Stepwise substitution of a nanobody against a DUF995 protein

The target is a DUF995 domain-containing protein from Phyllobacterium, or possibly one domain of it. The site is a stretch of strands rich in aromatic and other nonpolar residues, bordered by loops that carry several charges. The binder is a 115-residue nanobody. All structures and effects on binding come from a model, and none has been measured.

Target sequence: MAQDASWPTVTEEDLRKAITGTTLTGEVKAEPPFNFSEFLASDGKSRGKMIECCKPEQVVTKGMSYAGEWTLEKDSLCLTYEGEEQKICWRLQVKGDRFRMVDHQFGRVGEGQIRPGNPDNL

Starting nanobody: QVQLQESGGGLVQPGGSLRLSCAASGSNVDVFYMGWYRQPPGKQREWVATISNSGSLTYADSVKGRFAISRDNAKNTVYLQMNDLKPEDTAVYYCNALRSMRESWGQGTQVTVSS

Structure prediction before any mutation:
């Protein structure tokens, strides 16, 4: 797996501290791209919104809501969404208030900001 | 989870019409952003059209006014009506379903527009 050399290597414990109780807000580079905001609650629940294409500021007002559960497995953020049995995992990198993630199945890249708490009321 | 199977492709003359179908199983199509993509010979896959879970429609500029995406919930199927076909529409057409950060793809159906 190729990593951007500008992203530091961090432990699972440091990743957990960086993202627990935060909201990941960003874009996945698909065609067309989609934007998302997803709150990772400390009890292992997740809630989010996503919207295909559109400007990132429209995610909260016009996005499709979804929910699930999240775990960390070494360097990967794994989510199991409501109504689905199989989890999807993203290799996660963090640097300050930024993240980069790459899904295991298709290698799609997501990037964005780590925002403390639940500012979008997800 | 959701599985997608495209059909309806074939050989058609310029100016002709085809309707592609994307039959879904394992989940209802109305909970997804459903899309059509295409991959022309020797080129990367490109977006064609999307119908959102709420029914909003969007199209690539190259197909506006010629293509129409629609959904039939009773048959759990999404369609792409392609009119006024041109040689540059020649491609493998793929159905896509997007929900909760997860996407699913069909296997594709070939459309060939030949003069």
């Amino acid at each position: 797996m190729a990593q951007d050399a500008s992203w530091p290597t961090v432990t699972e414990e440091d990743l957990r501290k960086a993202i627990t109780g935060t909201t990941l807000t960003g874009e996945v580079k698909a065609e067309p791209p989609f934007n998302f905001s997803e709150f990772l609650a400390s009890d292992g629940k997740s809630r989010g919104k996503m919207i295909e294409c559109c400007k990132p500021e429209q995610v909260v007002t016009k996005g499709m809501s979804y929910a699930g559960e999240w775990t960390l497995e070494k360097d990967s953020l794994c989510l199991t969404y409501e109504g689905e049995e199989q989890k999807i995992c993203w290799r996660l990198q963090v640097k300050g208030d930024r993240f980069r993630m790459v899904d295991h199945q298709f290698g799609r890249v997501g990037e964005g900001q780590i925002r403390p708490g639940n500012p979008d009321n997800l | 989870q959701v599985q997608l199977q495209e059909s309806g492709g074939g050989l058609v003359q310029p100016g002709g019409s085809l309707r592609l179908s994307c039959a879904a199983s394992g989940s209802n199509v109305d909970v997804f952003y459903m899309g059509w993509y295409r991959q022309p010979p020797g080129k990367q896959r490109e977006w064609v059209a999307t119908i959102s879970n709420s029914g909003s429609l969007t199209y690539a500029d190259s197909v506006k006014g010629r293509f129409a995406i629609s959904r039939d919930n009773a048959k759990n199927t999404v369609y792409l009506q392609m009119n006024d076909l041109k040689p540059e529409d020649t491609a493998v057409y793929y159905c896509n379903a997007l929900r909760s950060m997860r996407e699913s793809w069909g296997q594709g159906t070939q459309v060939t527009v030949s003069s």

Residues are numbered sequentially along each chain, not by an antibody scheme. In the starting complex, the nanobody's M101, in CDR3, lies among target F34, F36, Y66, Y81 and W90. Its neighbors R102 and E103 form salt bridges with target E84 and R108, while framework residues Y37 and W47 meet the target loop at E31 and P32. Each step modifies the template, meaning the best design so far, and is compared with it.

Step 1 introduces Y33N/T50Y, under which predicted binding is much worse. In the template, Y33 of CDR1 rests against target M50, I51, E52 and M64, and T50 of CDR2 only grazes E52. The variant cannot be placed reliably on the target. Losing a ring from a largely nonpolar patch is a plausible cause, but the added bulk at position 50 may also contribute. The template is unchanged.

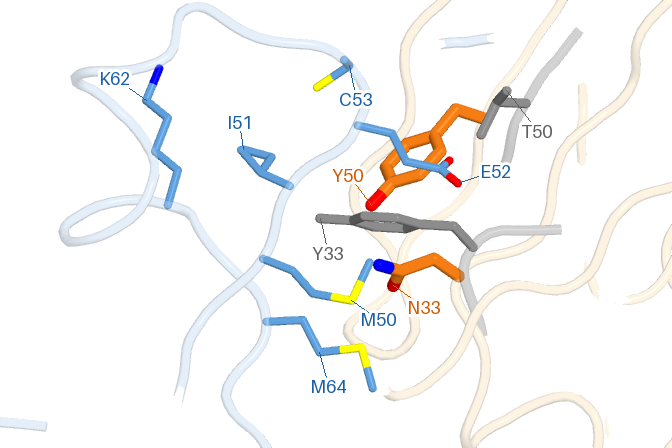
Y33N/T50Y near target M50, I51, E52 and M64, with old side chains in gray, new ones in orange and target residues in blue. The close-ups each come from a single predicted structure, whose polar contacts are dashed; some don't hold up in repeat predictions, and the text doesn't count them.

In step 2, V31F/S54E likely disfavors complex formation. V31 in CDR1 has marginal contact with target M64, and S54 in CDR2 has no consistent partner. The variant's position on the target is uncertain, so contacts cannot show whether the larger ring or the new charge is responsible. Neither is kept.

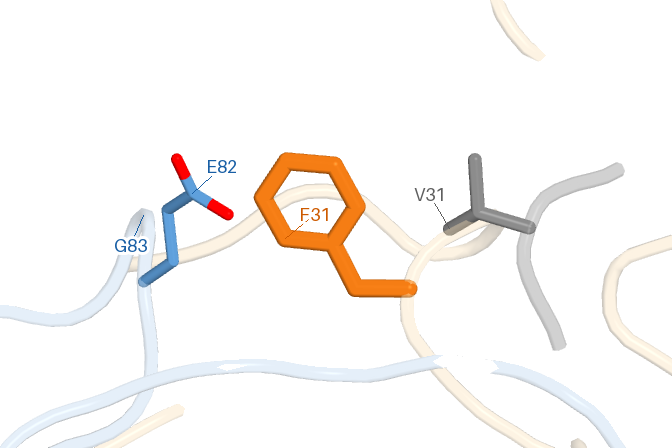
V31F beside target E82 and G83.

Step 3 is Y33D alone: a much worse binder by prediction. Again the model gives no dependable complex, but this time the loss belongs to one position. Aspartate is short and charged, so it probably cannot cover target M50, I51 and M64 as tyrosine does, and it may repel E52. Y33 stays.

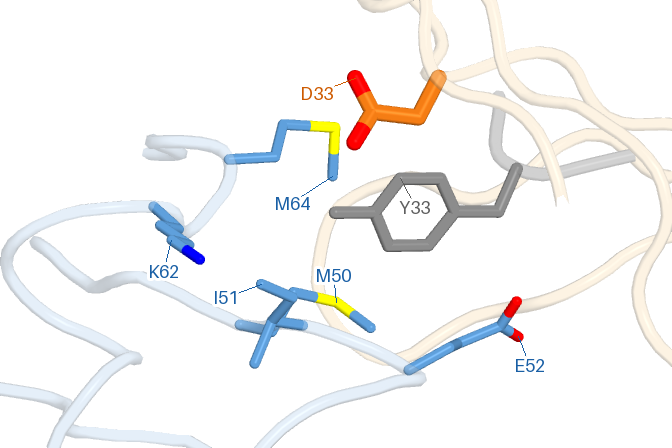
Y33D with target M50, I51, E52 and M64.

If T50V/R99K is made in step 4, predicted binding goes down. Both substitutions are conservative, and both original residues are peripheral: T50 brushes target E52, and R99 in CDR3 brushes M64 and E82. These slight contacts do not explain the loss, and the variant has no well-defined binding mode. It is set aside.

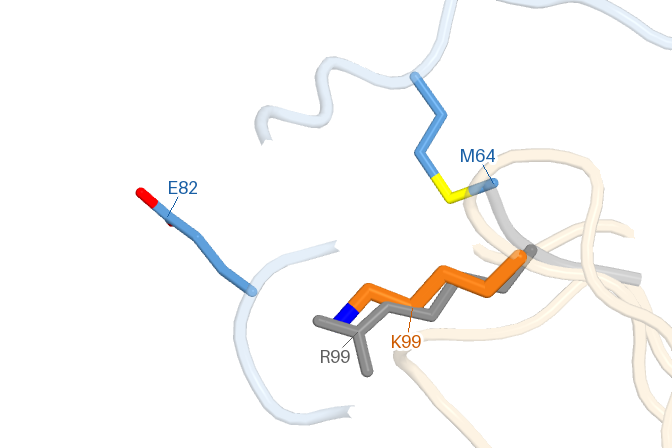
R99K near target M64 and E82.

In step 5, the N53R/E103N mutation severely compromises predicted affinity. N53 in CDR2 lies against target M64, while E103 both leans on R108 and pairs with its charge. Neutral asparagine cannot form that salt bridge, and a long, charged arginine may fit poorly beside M64. With no reliable structure for the variant, either explanation remains open, and the starting design is still the template.

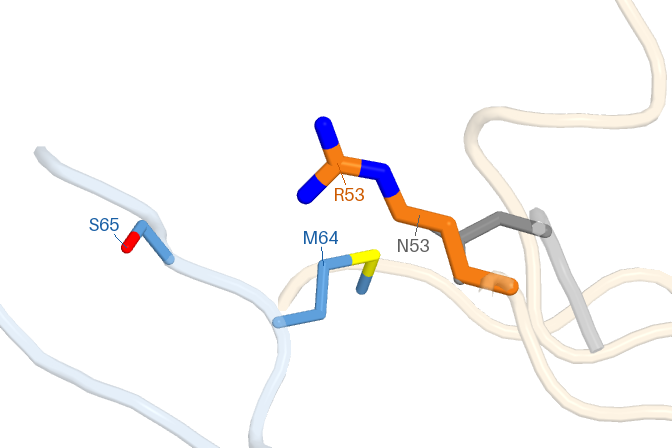
N53R beside target M64 and S65.

Step 6 tests V31F/E103V, under which modelled binding is worse. Valine cannot maintain the salt bridge to target R108, and phenylalanine adds bulk where V31 just reaches M64. The complex is again poorly defined. V31F is shared with step 2, which casts suspicion on it, although neither step isolates it. The pair is dropped.

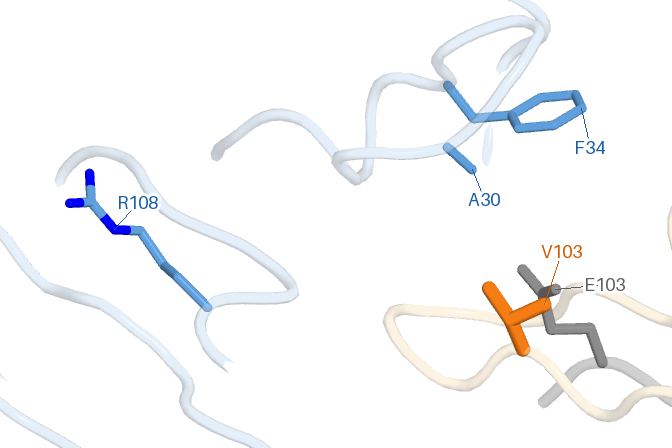
E103V with target A30, F34 and R108.

In step 7, R99Y likely favors complex formation. Where arginine only skims target M64 and E82, tyrosine lies against M50 and Y66 and hydrogen-bonds to the backbone of S65. Elsewhere, the nanobody's M101 gains contact with target V28 and V109, and its T50 with target P32. In this orientation, a ring with a polar tip appears to suit the methionine and tyrosine surface better than a flexible cation does. The R99Y design becomes the template.

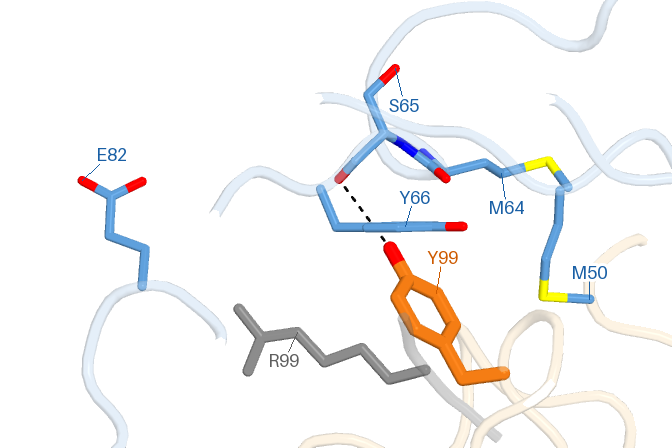
R99Y among target M50, M64, S65, Y66 and E82.

Step 8 is Y99D: a worse binder in the model. Aspartate still touches target Y66 but loses M50 and the hydrogen bond to S65. The contacts that T50 and M101 gained in step 7 also disappear, and new ones from S100 to target F36 and from M101 to L79 evidently do not compensate. A short acid seems unable to span the surface the ring covers, and Y99 is retained.

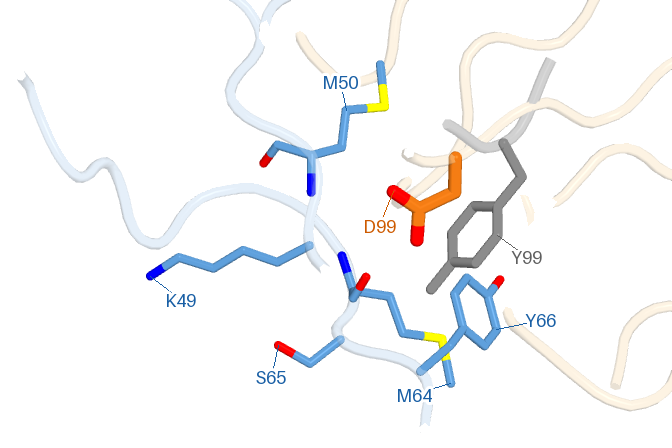
Y99D near target M50, S65 and Y66.

If Y33R/Y99R is made in step 9, predicted binding goes down sharply. In the current template, Y33 contacts target P32, F34 and M50. Arginine there reaches E52 and hydrogen-bonds to the backbone of P32, but gives up F34 and M50. R99 hardly meets M64 and S65, and the nanobody's S52 and S54 lose their hydrogen bonds to target E52. Reversing step 7 probably accounts for part of the loss, with removal of the ring at position 33 a likely addition. Both tyrosines stay.

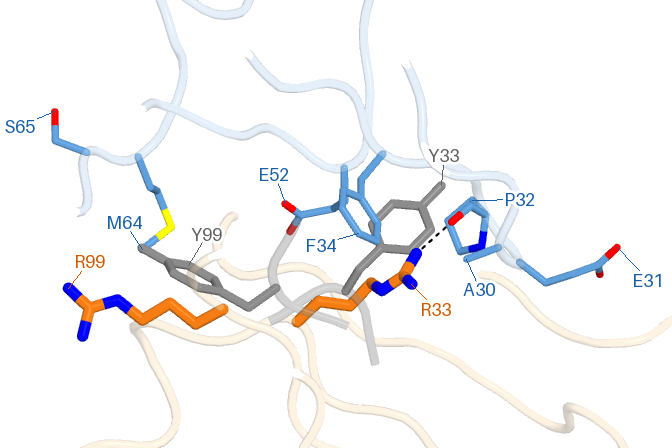
Y33R/Y99R with target P32, F34, E52, M64 and S65.

In step 10, the S100N/E103V mutation boosts predicted affinity. The nanobody shifts on the target. In CDR3, S100 had hydrogen-bonded to target Y66, whereas N100 lies against both Y66 and Y81. V103 has no persistent contact in this model, so the salt bridge to R108 is gone, but so is a close approach between E103 and the like-charged target D103. The nanobody's F32 now settles on target F34, M50 and I51, while Y99 leaves M50 and Y66. Relief of repulsion and new nonpolar packing may both help, and neither substitution can be credited alone. The pair enters the template, showing that E103V can be accommodated in a setting different from that of step 6.

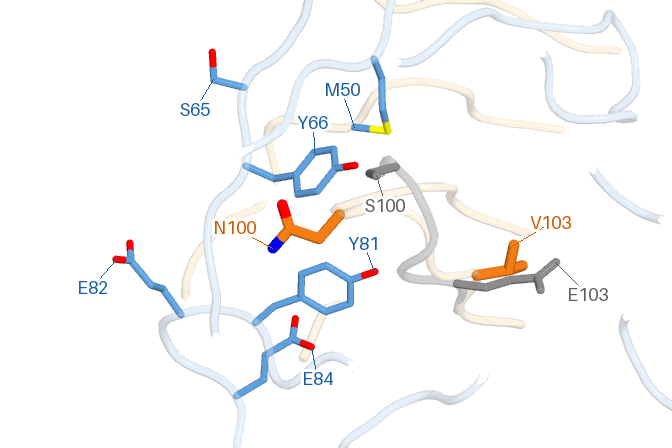
S100N/E103V near target Y66, Y81, E82 and E84, with the old binder laid onto the new pose.

Step 11 introduces S54R/L98G, under which computed binding is much worse. In the template, S54 hydrogen-bonds to target E52 through both side chain and backbone, and L98 in CDR3 rests on F34. No convincing complex is obtained for the variant. Glycine removes the nonpolar side chain and may loosen the loop, while arginine may be too long to reproduce the close serine contact despite its complementary charge. Neither is adopted.

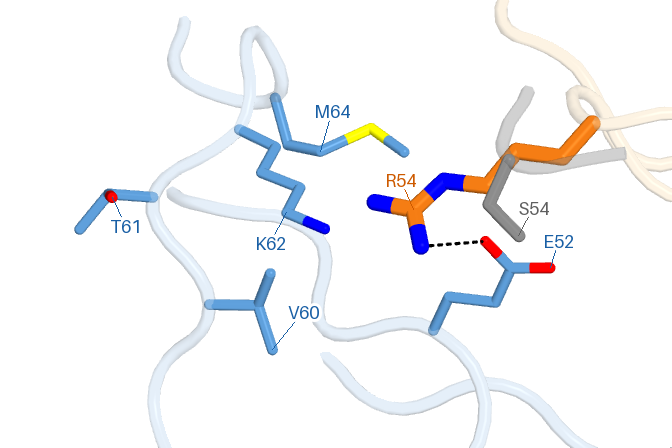
S54R near target E52, K62 and M64.

In step 12, V31I/T58Y likely favors complex formation. I31, like the valine before it, makes only glancing contact with target M64. In CDR2, Y58 keeps the threonine's contact with P32 and adds a hydrogen bond to E52. The nanobody's S56 also bonds to E52, although the S54 backbone lets go of it. Y37 gains a hydrogen bond to target E31, and M101 gains contact with W90. The contacts point to Y58, whose ring can meet proline while its hydroxyl reaches glutamate, but its effect is not isolated. Both substitutions are carried forward.

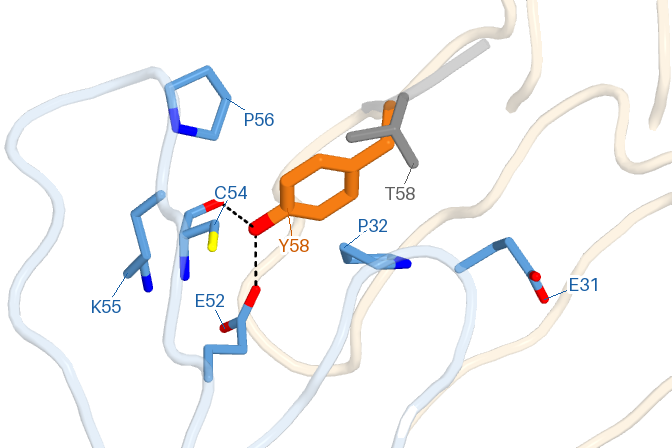
T58Y beside target E31, P32 and E52.

Step 13 is Y33W: a much worse predicted binder. Y33 now contacts target P32 and F34 and hydrogen-bonds to the backbone of P33. Tryptophan loses that bond and spreads onto M50, I51 and E52, while the nanobody's F32 loses F34, M50 and I51. The larger ring appears to displace its neighbor, so its wider reach brings no benefit. Together with step 3, this suggests that the position needs about the size and chemistry of tyrosine, which is kept.

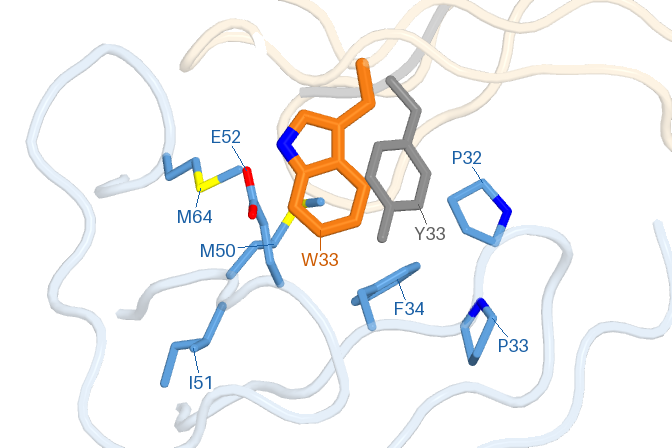
Y33W among target P32, P33, F34, M50, I51 and E52.

If Y58K/N100S is made in step 14, modelled binding goes down. K58 stays on target P32 but does not replace the hydrogen bond to E52, despite its opposite charge. S100 keeps contact with Y81 while losing Y66 and the backbone hydrogen bond to Y81. The nanobody's Y37, M101 and R102 also lose hydrogen bonds to target E31, R108 and Q86, respectively. The loss may arise at either position, and the template is unchanged.

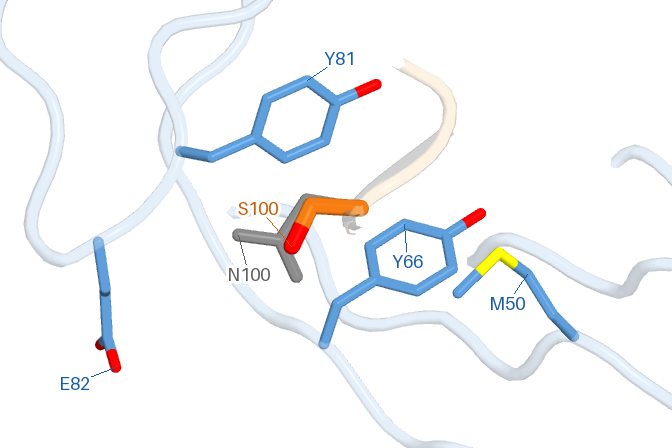
N100S with target M50, Y66, Y81 and E82.

In step 15, the N53L/M101I mutation severely compromises predicted affinity. L53 contacts target K62 in place of M64. I101 still meets F36, M50, Y66 and W90, but loses F34 and the backbone hydrogen bond to R108. Hydrogen bonds from Y37 to target E31, and from S56 and Y58 to E52, are lost as well. Branched isoleucine may fit the aromatic pocket less well than flexible methionine, though L53 could equally be disturbing CDR2. N53 and M101 remain.

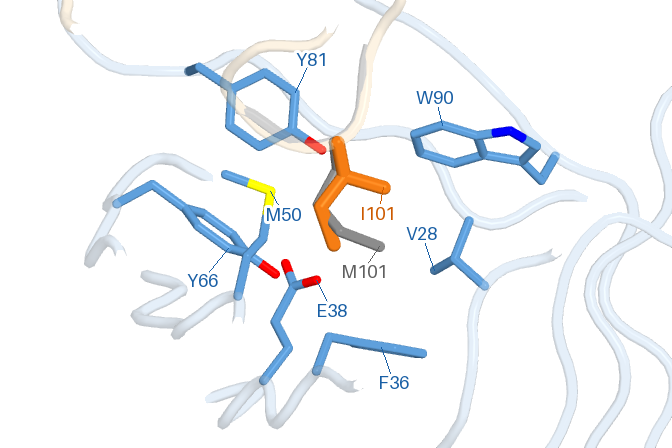
M101I among target F36, M50, Y66, Y81 and W90.

Step 16 tests Y99R, under which predicted binding is essentially unaffected. In this template, Y99 is only just in contact with target M50 and E84. Arginine forms a salt bridge with E84, while the nanobody's Y58 loses its hydrogen bond to E52. The advantage of tyrosine in step 7 thus seems to depend on the earlier orientation. With no gain, Y99 is retained.

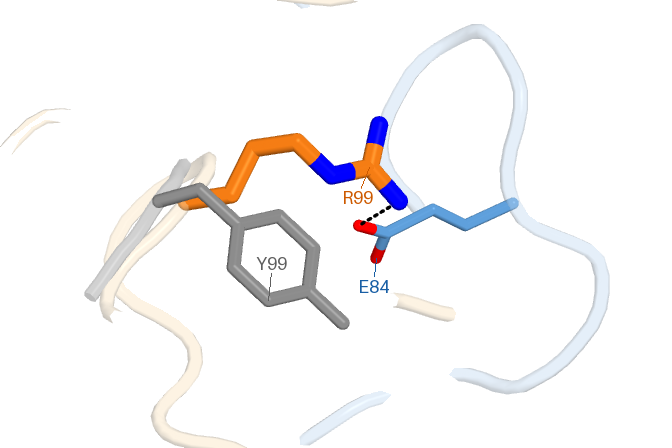
Y99R beside target E84.

The best design is that of step 12, carrying V31I/T58Y/R99Y/S100N/E103V. It is predicted to bind far better than the starting nanobody, and its interface is modelled with confidence.

Final nanobody: QVQLQESGGGLVQPGGSLRLSCAASGSNVDIFYMGWYRQPPGKQREWVATISNSGSLYYADSVKGRFAISRDNAKNTVYLQMNDLKPEDTAVYYCNALYNMRVSWGQGTQVTVSS

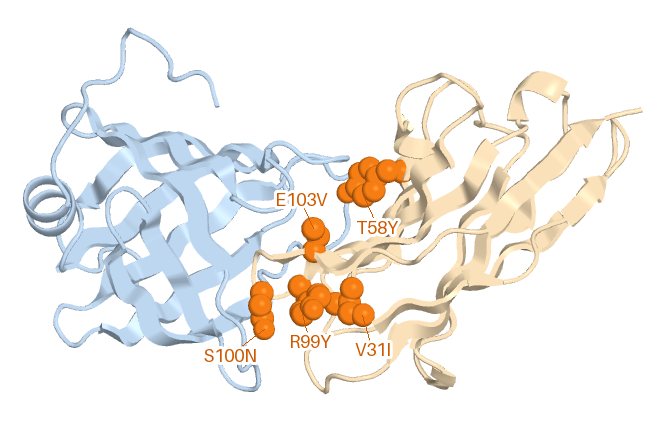
The whole final complex, with the target in pale blue, the binder in pale orange and side chains that differ from the start as orange spheres.

The predictions favor a binder that covers the target's nonpolar strands and meets the surrounding glutamates largely with neutral hydrogen-bond donors. In the best design, the nanobody's M101 sits among target F34, F36, M50, Y66 and W90, with L98 on F34 and N100 on Y66 and Y81. F32 covers target F34, M50, I51 and M64, next to Y33 on the P32 loop. Tyrosine at position 33 is the most clearly supported preference. Hydroxyl groups at binder positions 52, 54, 56 and 58 gather around target E52, and Y37 bonds to E31. R102 pairs with target E84, whereas position 103 needs no acid, since V103 lies against F106 and R108 in the final model. Position 99 accepts tyrosine or arginine in the final orientation.

The predictions argue against a small, charged or oversized residue at binder position 33 and, at least in the earlier orientation, aspartate at 99. On evidence from paired substitutions only, they also discourage phenylalanine at 31, glycine at 98, isoleucine at 101, replacement of N53, and charged residues in place of the hydroxyls at 54 and 58.